# Substitutions in a minibinder against a Dactylosporangium anti-sigma factor antagonist

The target is an anti-sigma factor antagonist from Dactylosporangium, or possibly one domain of it.

Target sequence: MTDGIATGTVGGCVVVTPTGALDVATSPELHSLLHQTLDDGETRLVLDLSQVDFIDSTALRVLVSIHKRLREGGGFAVVCPHARIRRIFDLTALDRVLTLTDTVDEALEALSRPQP

The site is largely helical, with some loop residues, and mixes hydrophobic side chains with arginines and aspartates. Its partner is a helical minibinder of 79 residues.

Starting binder sequence: SPERQRRGIMQLYFVLKRNPPALEAEKERILAGMPPAEAREFRAYLDILLAHKRTFRELFDVVHAQLRRENGGEEEENQ

Backbone model:
Amino acid sequence: MTDGIATGTVGGCVVVTPTGALDVATSPELHSLLHQTLDDGETRLVLDLSQVDFIDSTALRVLVSIHKRLREGGGFAVVCPHARIRRIFDLTALDRVLTLTDTVDEALEALSRPQP
Amino acid sequence: SPERQRRGIMQLYFVLKRNPPALEAEKERILAGMPPAEAREFRAYLDILLAHKRTFRELFDVVHAQLRRENGGEEEENQ
Repeated sequence: MTDGIATGTVGGCVVVTPTGALDVATSPELHSLLHQTLDDGETRLVLDLSQVDFIDSTALRVLVSIHKRLREGGGFAVVCPHARIRRIFDLTALDRVLTLTDTVDEALEALSRPQP
Repeated sequence: SPERQRRGIMQLYFVLKRNPPALEAEKERILAGMPPAEAREFRAYLDILLAHKRTFRELFDVVHAQLRRENGGEEEENQ
């Protein structure tokens, strides 16, 4: 209802669930929401792409910016169950940079492990 | 194949950095070297990634730097 991005807290992580396309028109809102969440003090974030049917380089740049903020003391996982969307991460080698999972439960498990 | 396609994307990144006018020709050359069905699918992904060339370049600058840091950097001077 409000912008097609749902948020909630599960297992000590903020879970953010956008819907539809993530492109130049929609990525700024996602960017603002994610960075505001971190500005509010959250350190473990799950981006759930299960309701996303399209993603482009503007959205990927947003994800990289979140990864960089959380690299040194937080956790960031991306839920990407759909092969077509996952293929974009594979082609850009972001699957070697980001933590990608098939389900929210797997993402929560990945972020609940002890961090250095 | 995923590996062939990833190498193609990295090559396009390199072309964009060194010789931007050659980007479209190199894209078409890479696609011409693929089976038609693979080329059609890969073109759809390239259209997505290259719609905003500056953003694509910036994304890969960051990805490349991140991967070098993970490799430790002992080979920073390898040519």

On the target, the site takes in Val24, a stretch from Phe54 to Arg71 and another from Arg84 to Val97. The binder faces it with helices 1, 3 and 4 and the loop before helix 4.

All structures and outcomes here are predictions from a structural model, plausible but untested by experiment. Each mutant is built on, and compared with, the incumbent, the best design so far. Every substitution is in the binder.

## p.Glu58Arg

Reversing the charge at position 58 in helix 4 gives a much lower predicted affinity. Glu58 forms a salt bridge with target Arg61, whereas the mutant cannot be placed reliably on the target. Arginine would turn that attraction into repulsion, a likely cause of the drop.

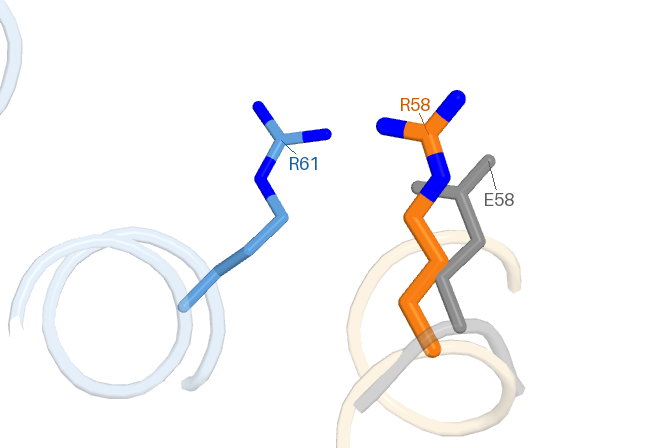
Close-up of p.Glu58Arg laid onto the earlier design's pose, with the old side chain in gray, the new one in orange and target Arg61 in blue. Each close-up shows one of several predicted models, with close polar atoms joined by dashes; only those that persist from model to model count as bonds in the text.

## p.Lys53Leu

With leucine for lysine at position 53 in helix 4, the mutant ranks about level with the incumbent and is not carried forward. Neither side chain makes lasting contact with the target, which may explain the tolerance. A salt bridge appears between binder Glu70 and target Arg96 without lifting the rank.

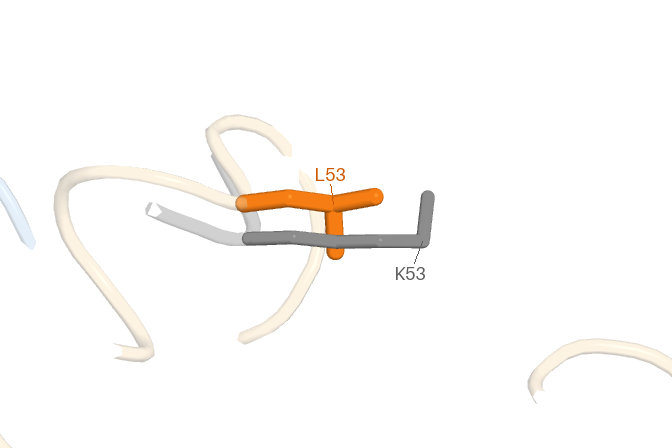
Close-up of p.Lys53Leu, with no target residue near enough to be drawn.

## p.Thr55Arg

Arginine in place of Thr55, early in helix 4, ranks far lower. The threonine nestles against target Ser57, Thr58 and Arg61, and the mutant has no dependable binding pose. Arginine is probably too long for this space and would also bring positive charge toward target Arg61.

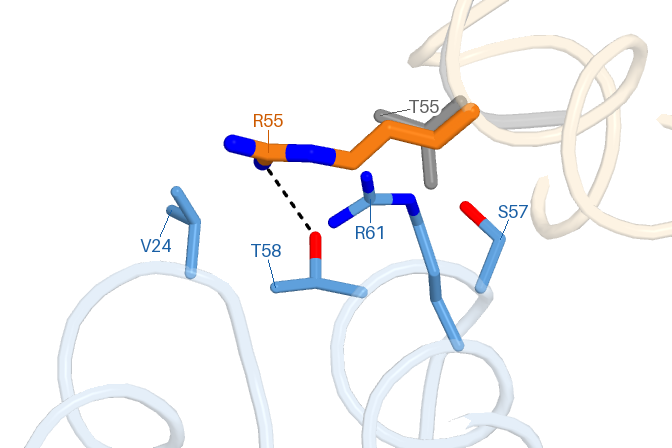
Close-up of p.Thr55Arg with target Val24, Ser57, Thr58 and Arg61.

## p.Phe56Tyr

Predicted affinity is far lower when Phe56 in helix 4 becomes tyrosine. The phenylalanine only grazes target Ser57, and the mutant's placement is uncertain, so the contacts do not explain a loss this large. The added hydroxyl might be buried without a hydrogen-bond partner.

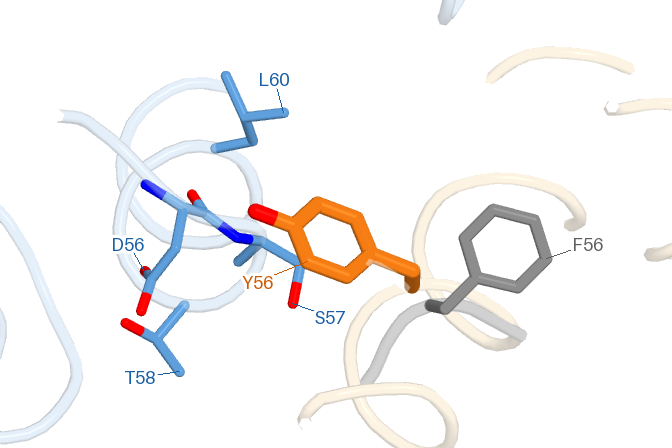
The p.Phe56Tyr mutant overlaid on the earlier pose, with target Asp56, Ser57, Thr58 and Leu60.

## p.Glu58Gly

Replacing Glu58 with glycine ranks far below the incumbent. The side chain that pairs with target Arg61 is gone, and no convincing complex emerges. Glycine also tends to destabilize helices, so both the missing charge and a looser helix 4 could contribute.

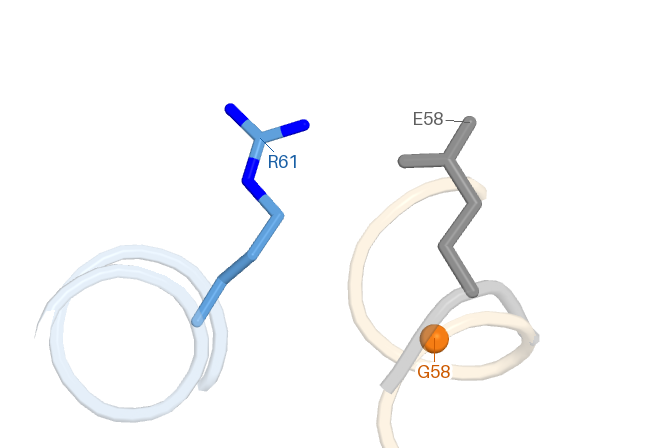
The p.Glu58Gly mutant overlaid on the earlier pose, beside target Arg61.

## p.Glu58Gln

Glutamine at position 58 also gives a much lower predicted affinity. It keeps the size and helical character of glutamate but cannot form the salt bridge with target Arg61, and the pose is again unresolved. Taken together, the arginine, glycine and glutamine mutants suggest that the negative charge itself matters here.

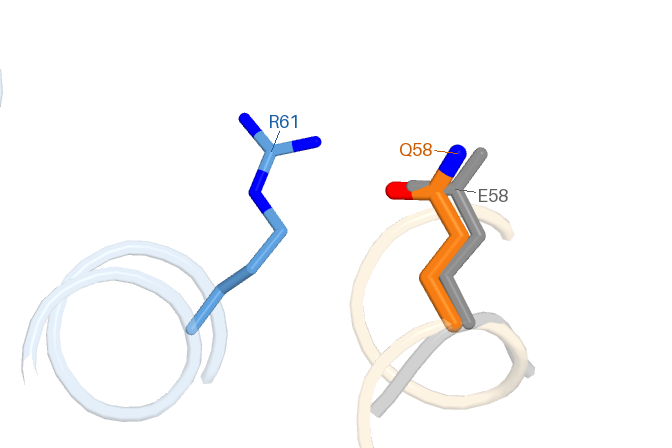
The p.Glu58Gln mutant overlaid on the earlier pose, beside target Arg61.

## p.Tyr45Arg

The mutant with arginine for Tyr45 in helix 3 ranks lower. Tyrosine lies against target Arg87, Ile88 and Leu91. Arginine still reaches Arg87 and Leu91, but it loses Ile88 and sets its charge near that of Arg87. Poorer packing and repulsion seem to outweigh a new salt bridge from binder Arg6 to target Asp95.

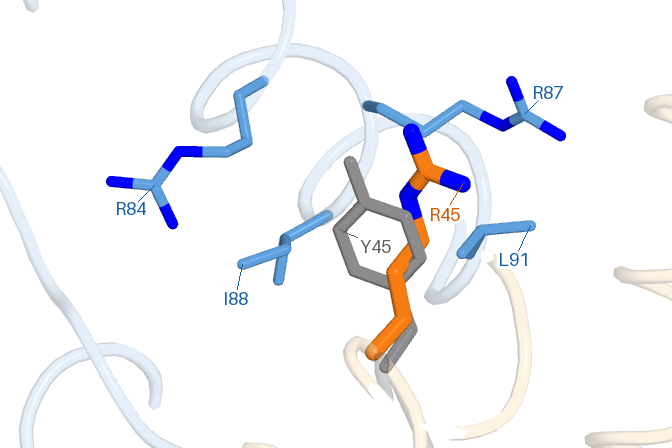
Close-up of p.Tyr45Arg with target Arg84, Arg87, Ile88 and Leu91.

## p.Arg6Asn

Changing Arg6 in helix 1 to asparagine leaves predicted affinity far lower. The arginine forms a salt bridge with target Asp90 and leans on Leu91, while the mutant finds no trustworthy pose. A short, neutral amide probably lacks both the reach and the charge for this role.

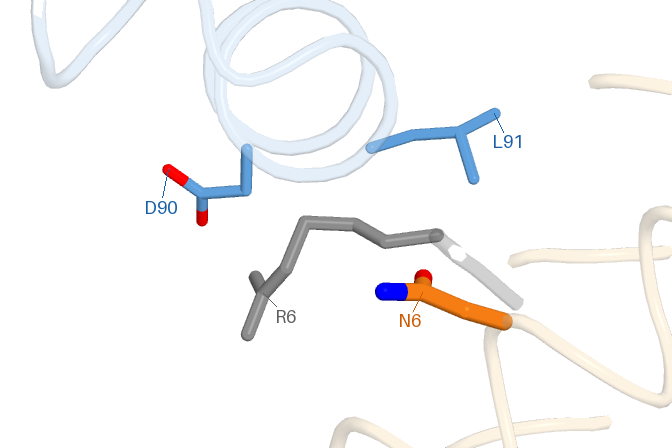
Close-up of p.Arg6Asn with target Asp90 and Leu91.

## p.Ile9Gln and p.Leu49Phe

This mutant combines glutamine for Ile9 in helix 1 with phenylalanine for Leu49 in helix 3, and it ranks far lower. In the incumbent, Ile9 touches target Leu91 and Leu49 touches target Thr92. The mutant's pose is too uncertain to show new contacts. Glutamine may put a polar group into hydrophobic packing, and phenylalanine may crowd its neighbours, but their effects cannot be separated.

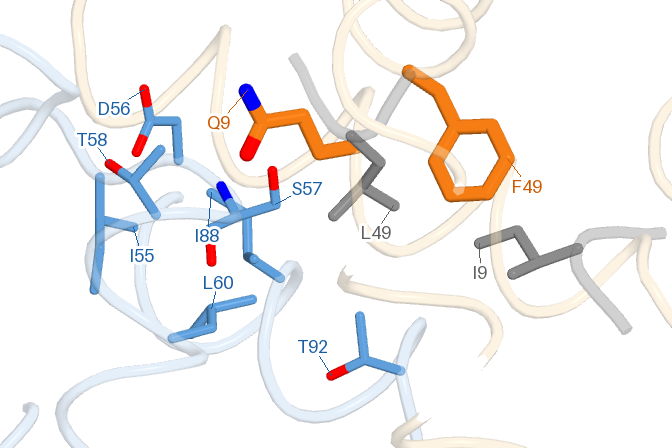
The p.Ile9Gln and p.Leu49Phe mutant overlaid on the earlier pose, with target residues including Ile55, Ser57, Leu60, Ile88 and Thr92.

## p.Pro2Leu

Predicted affinity is higher with leucine for Pro2 at the start of helix 1, and this mutant replaces the starting design as the incumbent. Proline only brushes target Asp90, whereas leucine rests against Arg87, Asp90 and Leu91. The longer hydrophobic side chain plausibly helps by covering more of this target helix. Elsewhere, binder Arg6 moves its salt bridge from target Asp90 to Asp95, and binder Gln66 loses its hydrogen bond to target Arg71.

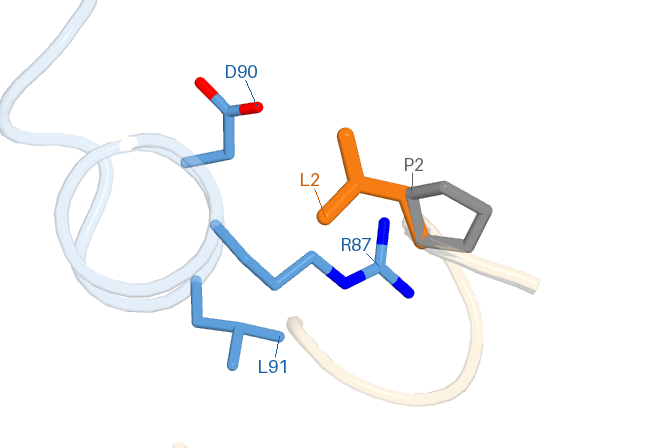
Close-up of p.Pro2Leu with target Arg87, Asp90 and Leu91.

## p.Arg6Asn, repeated

Asparagine at position 6, now alongside Leu2, again ranks far lower. In this incumbent, Arg6 hydrogen-bonds to the backbone of target Asp90, touches Leu91 and pairs with Asp95, despite lying near the like charge of target Arg96. The mutant has no well-defined pose. Leu2 apparently cannot make up for the loss of the arginine.

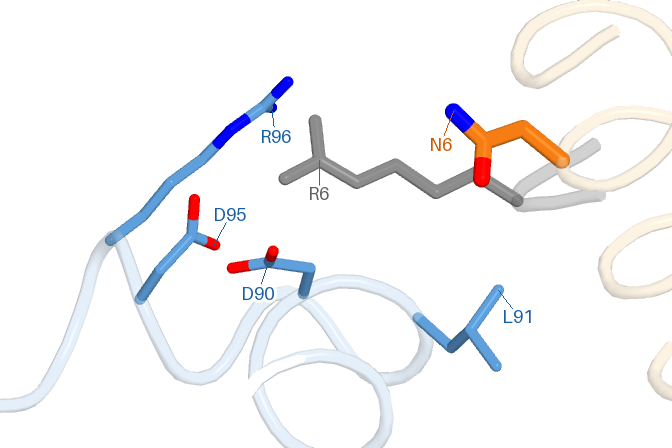
The p.Arg6Asn mutant overlaid on the earlier pose, with target Asp90, Leu91, Asp95 and Arg96.

## p.Ile48Met

Methionine for Ile48 in helix 3 gives a lower predicted affinity. It keeps isoleucine's contacts with target Phe54 and Asp56 and adds Ile88, while binder Leu2 loses touch with target Arg87. The contacts do not clearly account for the result, though a flexible methionine may cost more to hold in place than a branched isoleucine.

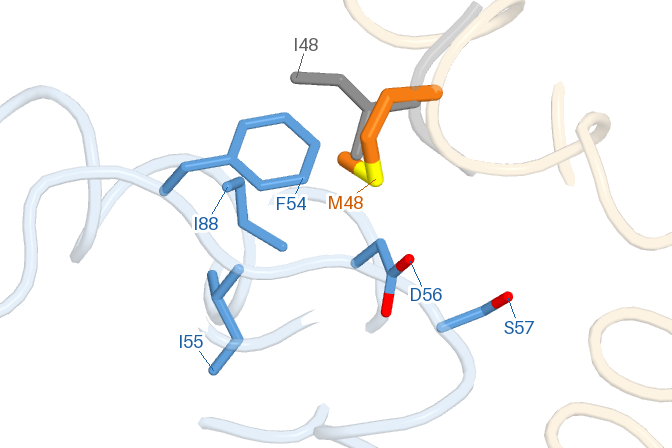
Close-up of p.Ile48Met with target Phe54, Ile55, Asp56, Ser57 and Ile88.

## p.Gln5Ile

When Gln5 in helix 1 becomes isoleucine, the mutant ranks far lower. Glutamine hydrogen-bonds to target Arg87 and sits against Leu91, and without it the complex cannot be modelled reliably. Isoleucine could suit Leu91, but its side chain cannot accept a hydrogen bond, which suggests that the polar contact is important.

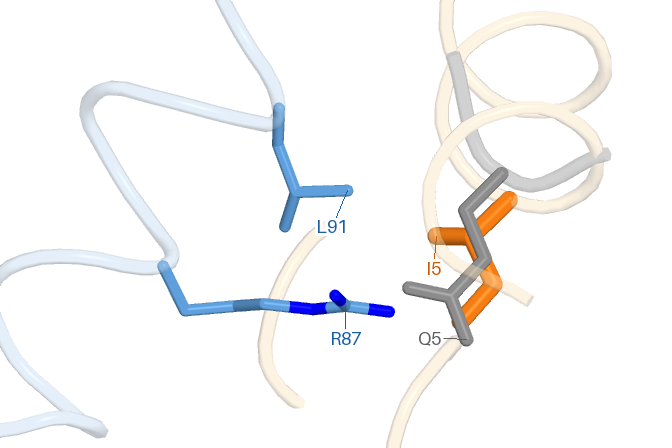
The p.Gln5Ile mutant overlaid on the earlier pose, with target Arg87 and Leu91.

## p.Ile9Trp

Tryptophan at position 9 in helix 1 ranks lower than the incumbent's isoleucine. Its contact shifts from target Leu91 to Thr92. Binder Phe42 now meets target Leu91, binder Val63 meets target Ala93, and binder Gln66 takes over from Leu67 against target Arg96. The large ring seems to force a rearrangement that adds contacts but fits less well.

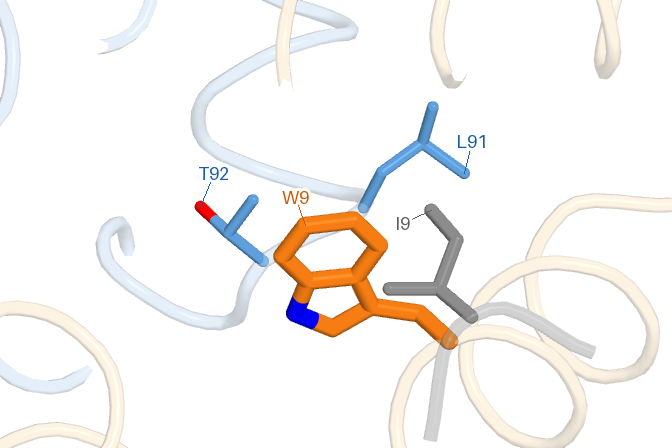
Close-up of p.Ile9Trp with target Leu91 and Thr92.

## p.Leu67Asp

Predicted affinity is essentially unchanged with aspartate for Leu67, late in helix 4, and the incumbent stays. Leucine lies against target Arg96, while aspartate makes no stable contact despite its complementary charge. Binder Glu58 gains packing against target Arg61. The contact at position 67 appears to contribute little.

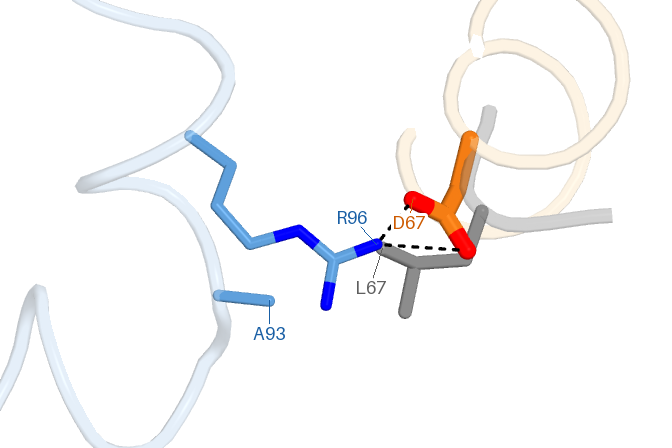
Close-up of p.Leu67Asp with target Ala93 and Arg96.

## p.Thr55Ala

Trimming Thr55 in helix 4 to alanine gives a much higher predicted affinity, and the mutant becomes the incumbent. Threonine touches target Ser57, Thr58 and Arg61, and alanine keeps Ser57 and Thr58. Binder Glu58 gains packing against its salt-bridge partner, target Arg61, and binder Phe42 reaches target Leu91, while binder Leu2 loses target Arg87.

Alanine favors a helix more than threonine does, and its small size may let helix 4 settle closer to the target. A shortage of room would also fit the large drop with arginine here.

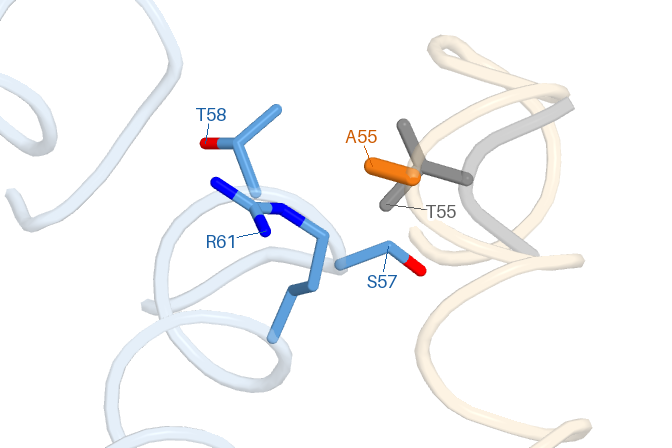
Close-up of p.Thr55Ala with target Ser57, Thr58 and Arg61.

## p.Leu59Val and p.Phe60Met

With valine for Leu59 and methionine for Phe60, neighbours in helix 4, the mutant ranks higher and becomes the incumbent. Valine keeps leucine's contacts with target Leu60, Arg61, Val64 and Leu94, and methionine touches target Thr92 as phenylalanine does. Binder Val63 gains target Ala93, and binder Glu70 forms a salt bridge with target Arg96.

Slimmer side chains may seat the helix better, but neither substitution can be credited alone. Both new contacts also occur in mutants that rank no higher, so they are not a full explanation.

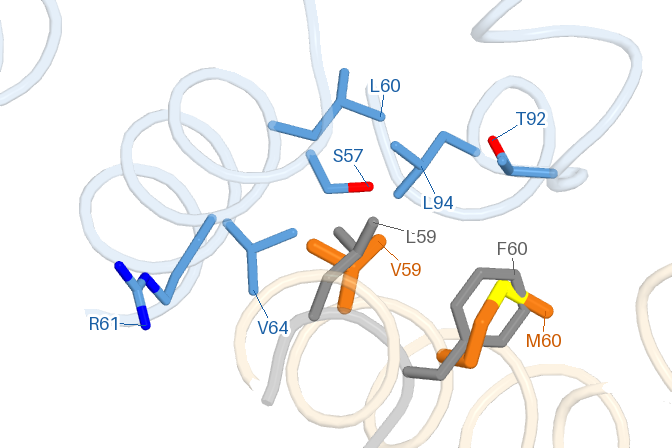
Close-up of p.Leu59Val and p.Phe60Met with target Ser57, Leu60, Arg61, Val64, Thr92 and Leu94.

## The resulting design

The best design of the series carries p.Pro2Leu, p.Thr55Ala, p.Leu59Val and p.Phe60Met. It ranks far higher than the start, and its interface is predicted with confidence.

Final binder sequence: SLERQRRGIMQLYFVLKRNPPALEAEKERILAGMPPAEAREFRAYLDILLAHKRAFREVMDVVHAQLRRENGGEEEENQ

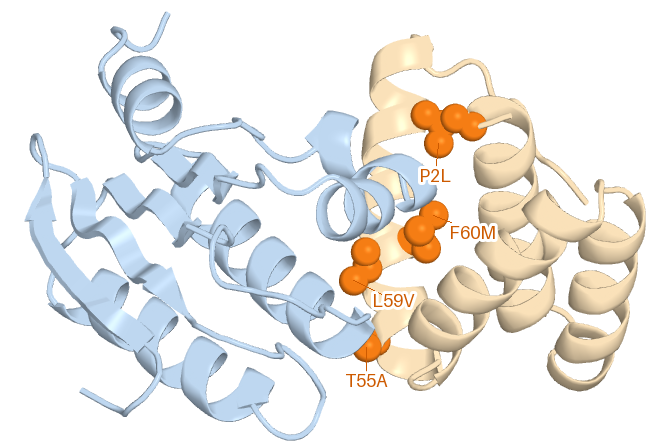
The whole final complex, with the target in pale blue, the binder in pale orange and the side chains that differ from the start as orange spheres.

## What this target wants from a binder

Around target Leu91, the predictions favor hydrophobic cover combined with specific polar contacts. Binder Leu2, Ile9, Phe42 and Tyr45 supply the cover. Binder Gln5 offers an amide to target Arg87, and binder Arg6 has the length and charge to reach target Asp90 and Asp95. Against target Phe54, isoleucine is preferred to methionine at binder position 48.

Along helix 4, the predictions favor a small residue at 55, phenylalanine over tyrosine at 56, and a negative charge at 58 facing target Arg61. Valine at 59 and methionine at 60 are favored as a pair, keeping the surface hydrophobic with less bulk. Positions 53 and 67 tolerate the substitutions tried and look like the freest to vary.

The predictions argue against removing the charges at binder positions 6 and 58 or the amide at 5, placing arginine at 45 or 55 beside the target's own arginines, and enlarging position 9 to tryptophan. Extra contacts alone do not assure a higher predicted affinity, and the largest gain comes from making a side chain smaller.